Student: The target is dTDP-4-dehydrorhamnose 3,5-epimerase from Leptospira kmetyi.

Target sequence: MVPGAVKAWKRHRRQTQNLTVPIGRVRFAIWDDREDSPTRGTVYMVELGRPDHYRRLRIPAGLWYGFCCLSPQPALIANCADLPHDPHDAELRPQDDARIPYSW

Starting nanobody, numbered sequentially along the chain: QVQLQESGGGLVQAGGSLRLSCAASGSVSSINRQGWYRQAPGKLRELVAAITSSGKAYYADSVKGRFTISRDNAKNTVYLQMNSLKAEDTAVYYCNAFVRRGQYIKQYWGQGTQVTVSS

Folding the sequences together gives this model.
């Protein structure tokens, strides 16, 4: 992922994402539009990267998410999902979708 | 905190026009996105129009070409110009704002203003 690049928006029906950023620095944005959620209507923002923010980010199924590279060098994002890849599990929206209350 | 105050609702004949206003007060510099939602009796609340801090607008298909959202940054006020009104547009219209609070963006709602379109 090159500096300044954005990859958004994706939502998985069943799969949980487990993400780390071993190289570089990445901001994640997570939009909760789930009907039964106590945090519905919230965007959560978190930065991952070394040395101060090296941790695993877990994104449950049903959440919209995206990310951008903040570091001046390319970032590496590692993902260990809890279910095998299924191309029918993912839903996409454009990064500038105005229905999602976040601007990159 | 952000407070939102709607105005401009009322009774109008089909084909007519109304302009809704939503004035924001409080911590307005943290507002990320604003919009208008509506709810008719027995229906779910639906997004009608939204505008980003950069001025990019979104419209529901049912109102495209008839409604225009705009923002006056000096007054912290968002407008919804509603033209060619139909009976189907009858609803309570709610102003909404998404406000950044640290690592979160939270939404705030106005109290709503009634729009009634008579045939």
């Amino acid at each position: 992922m090159v500096p300044g690049a954005v990859k958004a928006w994706k939502r998985h029906r069943r799969q949980t994402q487990n993400l780390t950023v071993p190289i570089g620095r990445v901001r994640f944005a997570i939009w909760d539009d789930r009907e039964d959620s106590p945090t519905r209507g919230t965007v959560y923002m978190v930065e991952l990267g070394r040395p101060d923010h090296y941790r695993r980010l877990r994104i449950p199924a049903g959440l919209w998410y995206g990310f951008c590279c903040l570091s001046p060098q390319p970032a590496l994002i590692a993902n260990c999902a809890d279910l095998p890849h299924d191309p029918h599990d993912a839903e996409l929206r454009p990064q500038d979708d105005a229905r999602i209350p976040y601007s990159w | 905190q952000v407070q939102l105050q709607e105005s401009g609702g009322g009774l109008v004949q089909a084909g007519g026009s109304l302009r809704l206003s939503c004035a924001a007060s409080g911590s307005v510099s943290s507002i990320n996105r604003q919009g208008w939602y509506r709810q008719a009796p027995g229906k779910l609340r639906e997004l009608v129009a939204a505008i980003t801090s950069s001025g990019k607008a979104y419209y529901a298909d049912s109102v495209k070409g008839r409604f225009t959202i705009s923002r006056d940054n000096a007054k912290n006020t968002v407008y919804l110009q509603m033209n060619s009104l139909k009976a189907e547009d009858t609803a309570v219209y709610y102003c909404n704002a998404f406000v950044r609070r640290g690592q979160y963006i939270k939404q705030y709602w106005g109290q709503g203003t009634q729009v009634t379109v008579s045939s």

Tutor: Every structure and every effect on binding discussed here is a computer prediction rather than a measurement.

Student: In the binder's CDR1, R33 hydrogen-bonds to the backbone of target A98 and I100 and rests against A98 and P101. Is the R33→V mutant a stronger binder than the starting design, or a weaker one?

Tutor: A weaker one by prediction, so the starting design remains the parent. The mutant has no reliable bound pose. Valine's side chain cannot donate hydrogen bonds, so it probably gives up an anchor on that target loop.

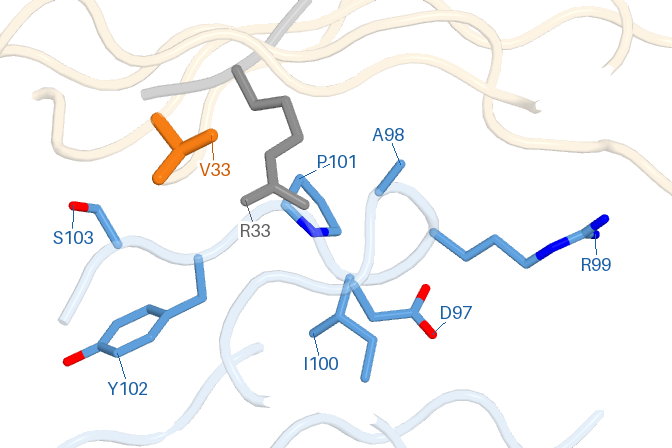
R33→V beside target A98, R99, I100 and P101, with the old side chain gray, the new one orange and target residues blue. In every panel, a dashed line is a polar contact in that particular model; only those that persist from model to model count as bonds in the text.

Student: Binder A57 in CDR2 has no steady contact, while Q103 in CDR3 lies against target Y44 and pairs backbones with M45. Is A57→I + Q103→N likely to make the binder stickier?

Tutor: Yes, it is predicted to be stickier, and it becomes the parent. I57 grazes target A98, and N103 keeps the backbone bond. Binder T52 and K56 now meet target A98, R33 switches a bond from target I100 to R99, and binder Y104 stops packing against target T42. A closer CDR2 fit may explain the gain, but neither mutation can be credited alone.

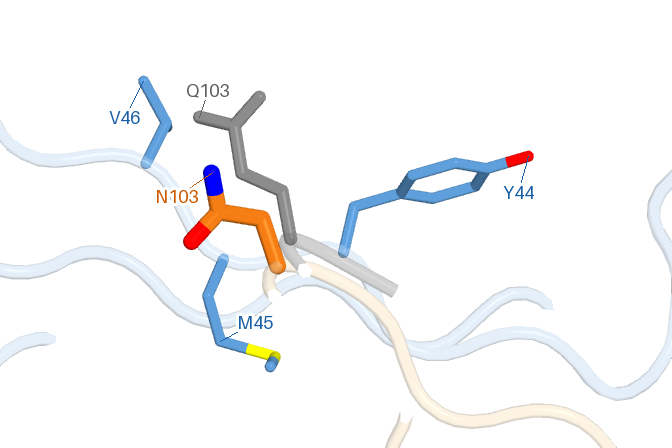
Q103→N with target Y44, M45 and V46.

Student: Q107 in the binder's CDR3 only brushes target R40 and G41. Does Q107→R improve binding?

Tutor: No, it is modelled as roughly neutral, and the parent stays. R107 contacts target G41 and forms a backbone bond with it, but brings its positive charge near target R40. Those effects may cancel.

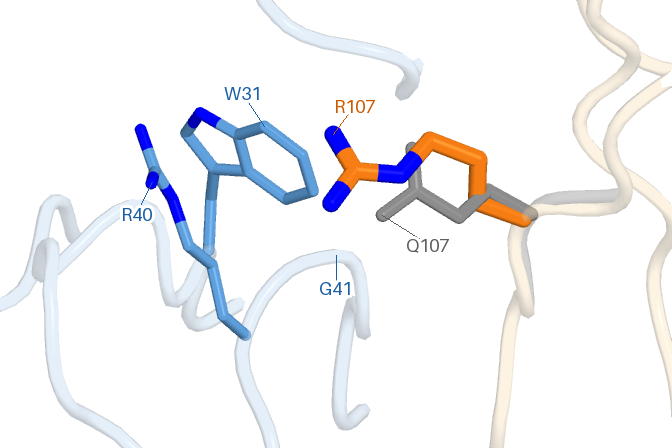
Q107→R near target W31, R40 and G41.

Student: Binder Y58 in CDR2 leans on target R99. I105 in CDR3 pairs backbones with target V43 and nestles against V43 and M45. How would you characterise Y58→S + I105→E?

Tutor: Very unfavourable: predicted binding suffers greatly, and the mutant is dropped. No trustworthy pose emerges. Serine removes a broad aromatic surface and glutamate would put a charge against hydrophobic side chains, so either could be responsible.

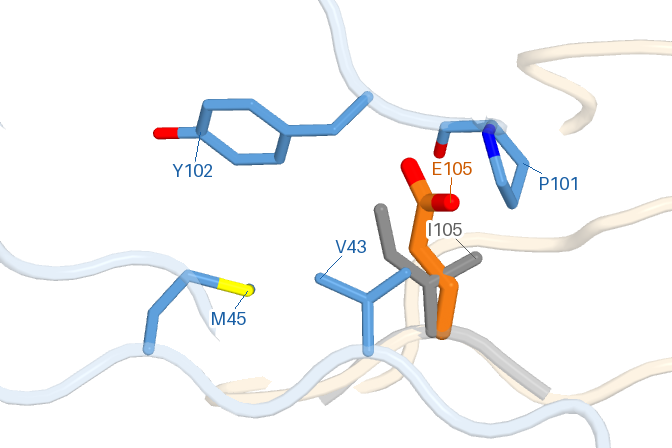
I105→E laid onto the parent's pose, with target V43, M45, P101 and Y102.

Student: Binder N32 in CDR1 skims target P101, K56 forms a salt bridge with target D96 and contacts A98, and I57 grazes A98. With N32→I + K56→R + I57→L, does the binder become less sticky?

Tutor: Yes, less sticky in the model, so the parent stands. I32 still skims target P101, R56 bonds to the D96 backbone in place of the salt bridge, and L57 has no steady contact. Binder Y104 regains target T42, but T52 loses target A98, and both R33 and Y58 lose their hold on target R99. The looser grip on this loop is a plausible cause.

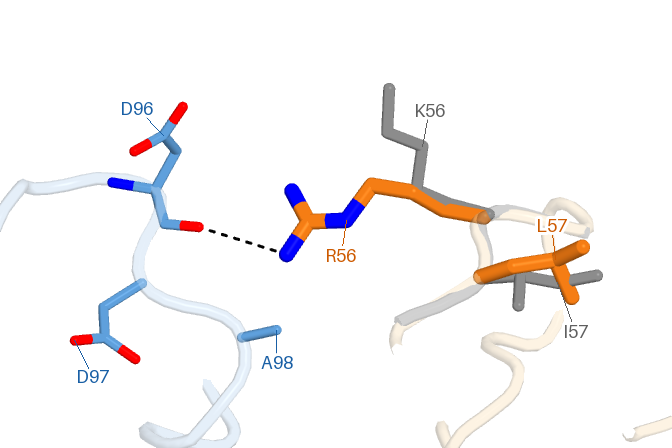
K56→R + I57→L near target D96, D97 and A98, with the parent laid onto the mutant's pose.

Student: Binder N32 lies at the edge of target P101, N103 pairs with the target's M45 backbone, and I105 holds target V43 and M45. Does N32→F + N103→M + I105→W give a stronger binder or a weaker one?

Tutor: A far weaker one is predicted, and it is not kept. It cannot be placed on the target with confidence. Tryptophan may be too bulky where the backbones pair, though the other mutations could contribute.

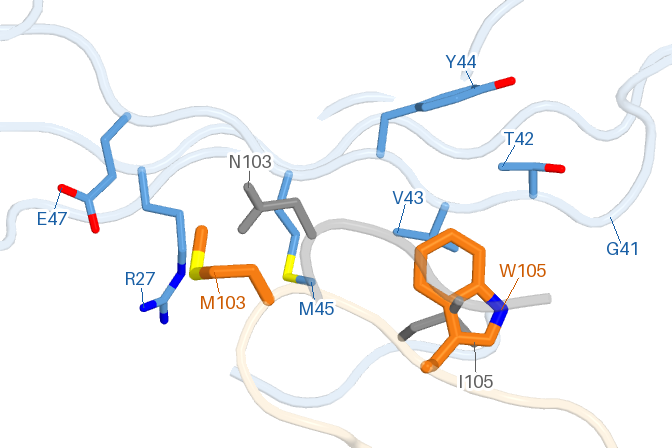
N103→M + I105→W with target T42, V43, Y44 and M45.

Student: Y104 in the binder's CDR3 makes only glancing contact along target T42 to M45. Is Y104→L likely to make it stickier?

Tutor: Yes, it is expected to be stickier, and L104 is carried forward. Leucine settles against target Y44. The smaller, branched hydrophobic side chain probably fits beside that ring better than another tyrosine does.

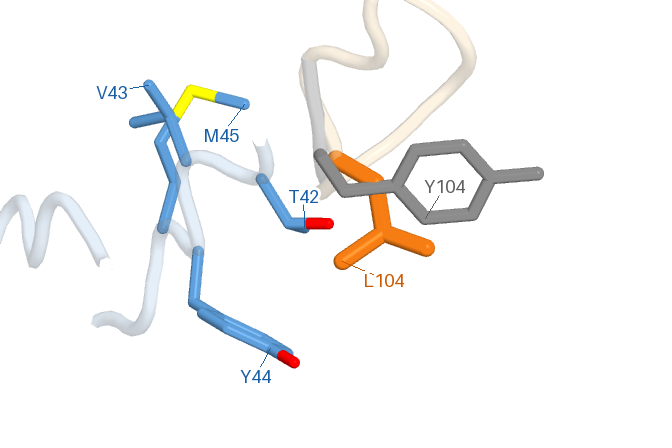
Y104→L alongside target T42, V43, Y44 and M45.

Student: Binder R33 bonds to the backbone of target A98 and R99 and rests on P101, I105 holds target V43 and M45, and K106 brushes target G41. Does R33→I + I105→M + K106→H improve binding?

Tutor: No, computed binding is much worse, and the parent is unchanged. There is no dependable pose to inspect. Like valine earlier, isoleucine cannot replace arginine's hydrogen bonds, which makes it a suspect, but its share of the loss is unknown.

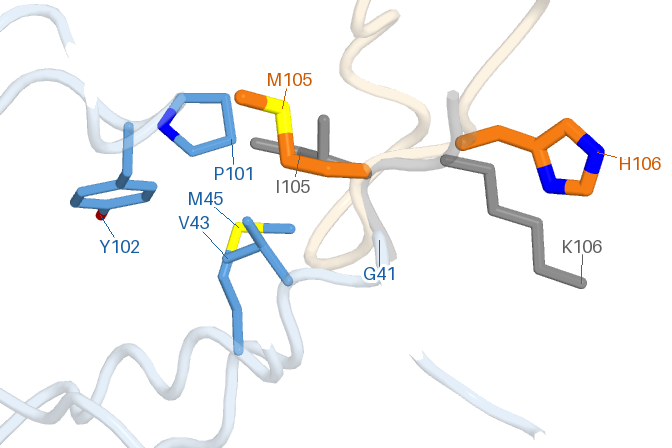
I105→M + K106→H laid onto the parent's pose, with target G41, V43 and M45.

Student: Binder K56 lies against target D96 and A98, forming a salt bridge with D96. Characterise the effect of K56→S.

Tutor: Favourable: predicted binding improves, making this the parent. S56 stays against target D96 and hydrogen-bonds to its backbone. Binder Y58 gains target A98, while F98 and Q107 stop packing against target G41. An exposed salt bridge often earns little in water, so a short side chain with less flexibility to lose may serve better.

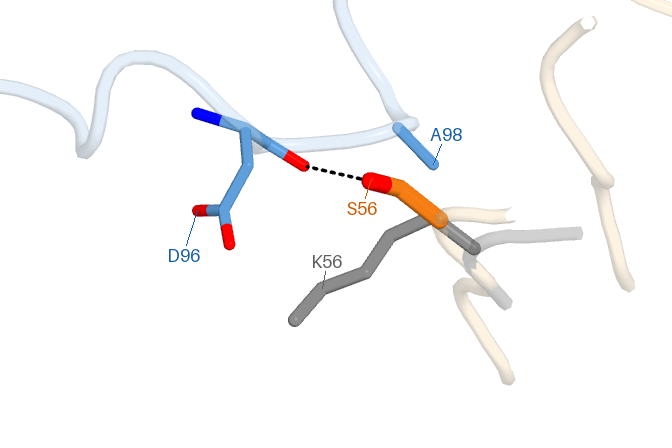
K56→S beside target D96 and A98.

Student: Binder T52 meets target A98, Y58 covers target A98 and R99, and F98 in CDR3 sits against target W31 and P101. With T52→Q + Y58→D + F98→T, does the binder become less sticky?

Tutor: Yes, far less sticky by prediction, so these are discarded. No bound arrangement is credible. Removing two aromatic rings probably strips away much of the packing surface, although the three effects cannot be separated.

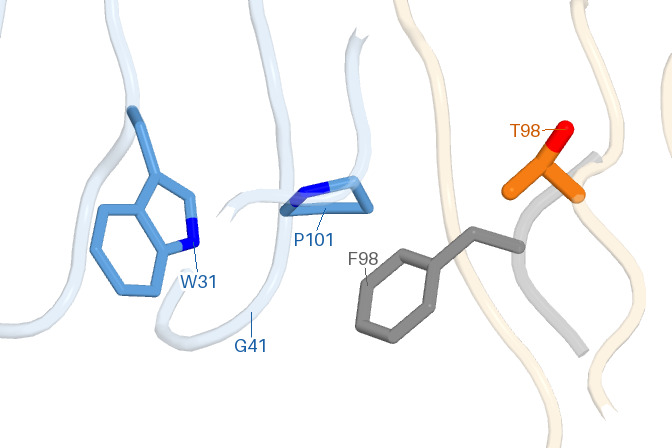
F98→T with target W31, G41 and P101.

Student: Binder S56 bonds to the backbone of target D96, and N103 to that of target M45. Which better describes S56→R + N103→S: stronger than the parent, or weaker?

Tutor: Weaker, according to the model, and the parent stays. R56 forms a salt bridge with target D96 instead of the backbone bond, the binder's new S103 still pairs with M45, and F98 regains target G41. This fits a preference for a small residue at binder position 56, though N103→S may also matter.

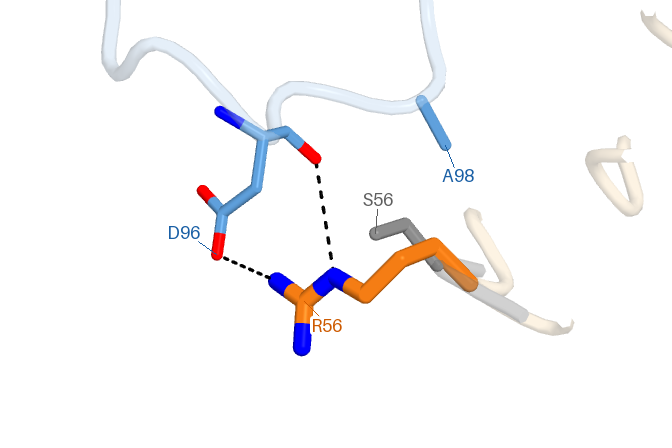
S56→R next to target D96 and A98.

Student: Binder S53 in CDR2 grazes target S103, and L104 rests on target Y44. I105 bonds to target V43 and contacts V43, M45 and Y102. Is S53→M + L104→I + I105→F likely to be stickier?

Tutor: No, it is expected to be much less sticky and is set aside. All three positions keep their contacts, and binder N32 gains a bond to the target's S103 backbone, but binder F98 loses target W31. That loss may count, yet the contacts do not fully explain so large a drop.

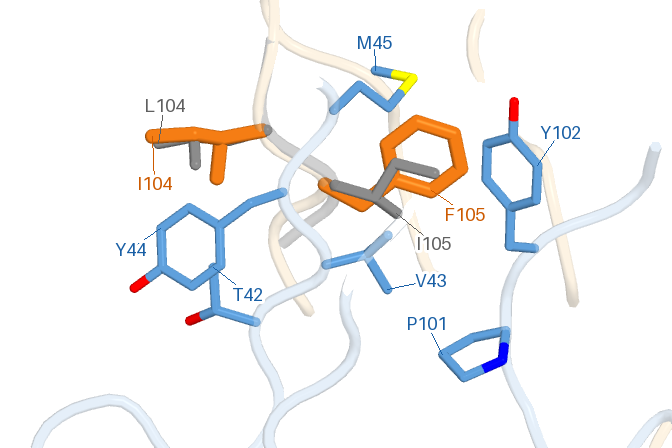
L104→I + I105→F with target V43, Y44, M45 and Y102.

Student: S54 in the binder's CDR2 hydrogen-bonds to target S103, and K106 just reaches target G41. Does S54→R + K106→R improve binding?

Tutor: No, the prediction is roughly neutral, so the parent is retained. R54 lies against target S103 and W104 and bonds to the W104 backbone, while R106 still only brushes G41. Trading one hydrogen bond for another may leave little net gain.

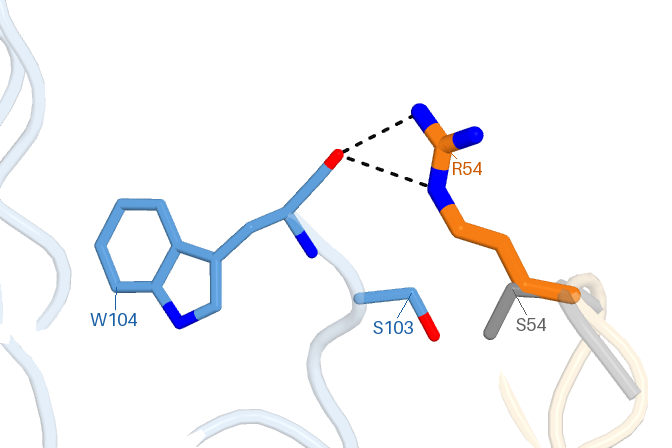
S54→R beside target S103 and W104.

Student: Binder N32 skims target P101 to S103, R100 in CDR3 leans on target M45, and K106 brushes target G41. How would you characterise N32→T + R100→Q + K106→R?

Tutor: Favourable: computed binding improves, and all three are carried forward. T32 hydrogen-bonds to the target's P101 backbone, Q100 keeps the M45 contact, R106 grazes target G41 and T42, and binder F98 regains G41. The new bond may help, as may removing a charge beside methionine, but neither mutation is seen in isolation.

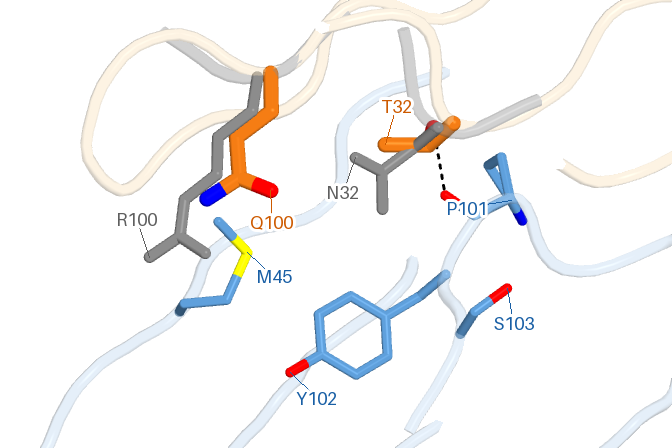
N32→T + R100→Q with target M45, P101, Y102 and S103.

Student: Binder F98 now fits against target W31, G41 and P101. With F98→Y, does the binder become less sticky?

Tutor: Yes, it is predicted to be less sticky, so phenylalanine stays. Tyrosine keeps target G41 and P101 but loses W31. Its added hydroxyl probably suits this largely nonpolar spot poorly and shifts the ring.

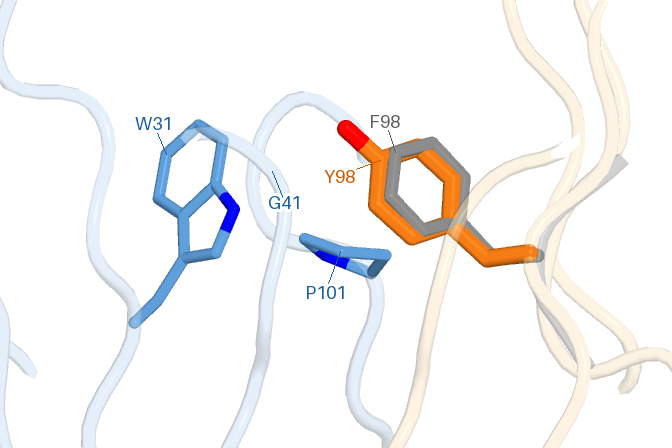
F98→Y among target W31, G41 and P101.

Student: Binder F98 has those same three partners, and Q107 lightly touches target R40 and G41. Is F98→Y + Q107→R a stronger binder than the parent, or a weaker one?

Tutor: A weaker one in the model, and it is not adopted. Y98 again loses target W31, while R107 meets G41 but sits near the like charge of target R40. Arginine, about neutral on its own earlier, apparently cannot make up for the tyrosine.

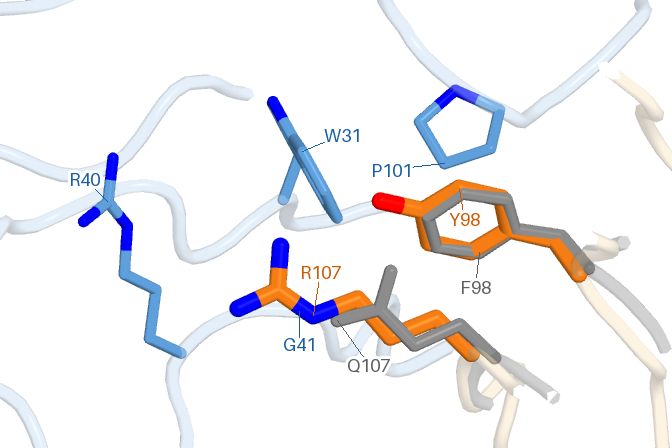
F98→Y + Q107→R with target W31, R40, G41 and P101.

Student: Which design comes out best overall?

Tutor: The one carrying N32→T + K56→S + A57→I + R100→Q + Q103→N + Y104→L + K106→R. It is predicted to bind far better than the starting nanobody, and its interface is modelled with confidence.

Its sequence is: QVQLQESGGGLVQAGGSLRLSCAASGSVSSITRQGWYRQAPGKLRELVAAITSSGSIYYADSVKGRFTISRDNAKNTVYLQMNSLKAEDTAVYYCNAFVQRGNLIRQYWGQGTQVTVSS

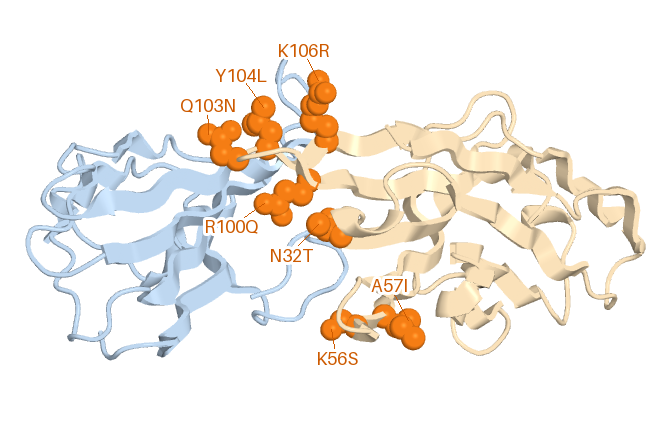
The whole final complex, with the target pale blue, the binder pale orange and side chains that differ from the start as orange spheres.

Student: So what does this target want from a binder?

Tutor: The predictions favour a hold on both a strand and a loop. Along the strand, binder N103 and I105 pair backbones with target M45 and V43. Medium-sized hydrophobic side chains suit this stretch, with L104 against target Y44 and I105 against target V43, M45 and Y102. Nearby, binder position 98 does best as phenylalanine, reaching target W31 and P101.

On the loop, they favour side chains that donate hydrogen bonds to the target's backbone: the long R33 to A98 and R99, the small S56 to D96, and possibly T32 to P101. Binder L47, T52 and the aromatic Y58 supply packing around target A98 and R99, while S54 bonds to target S103.

They argue against a branched hydrophobic residue at binder position 33, tyrosine at 98 and a long cationic side chain at 56, and they show no benefit from arginine at 107, beside target R40. Every mutant replacing Y58 or I105 is predicted to bind far worse, always alongside other mutations, so the cautious choice is to keep both.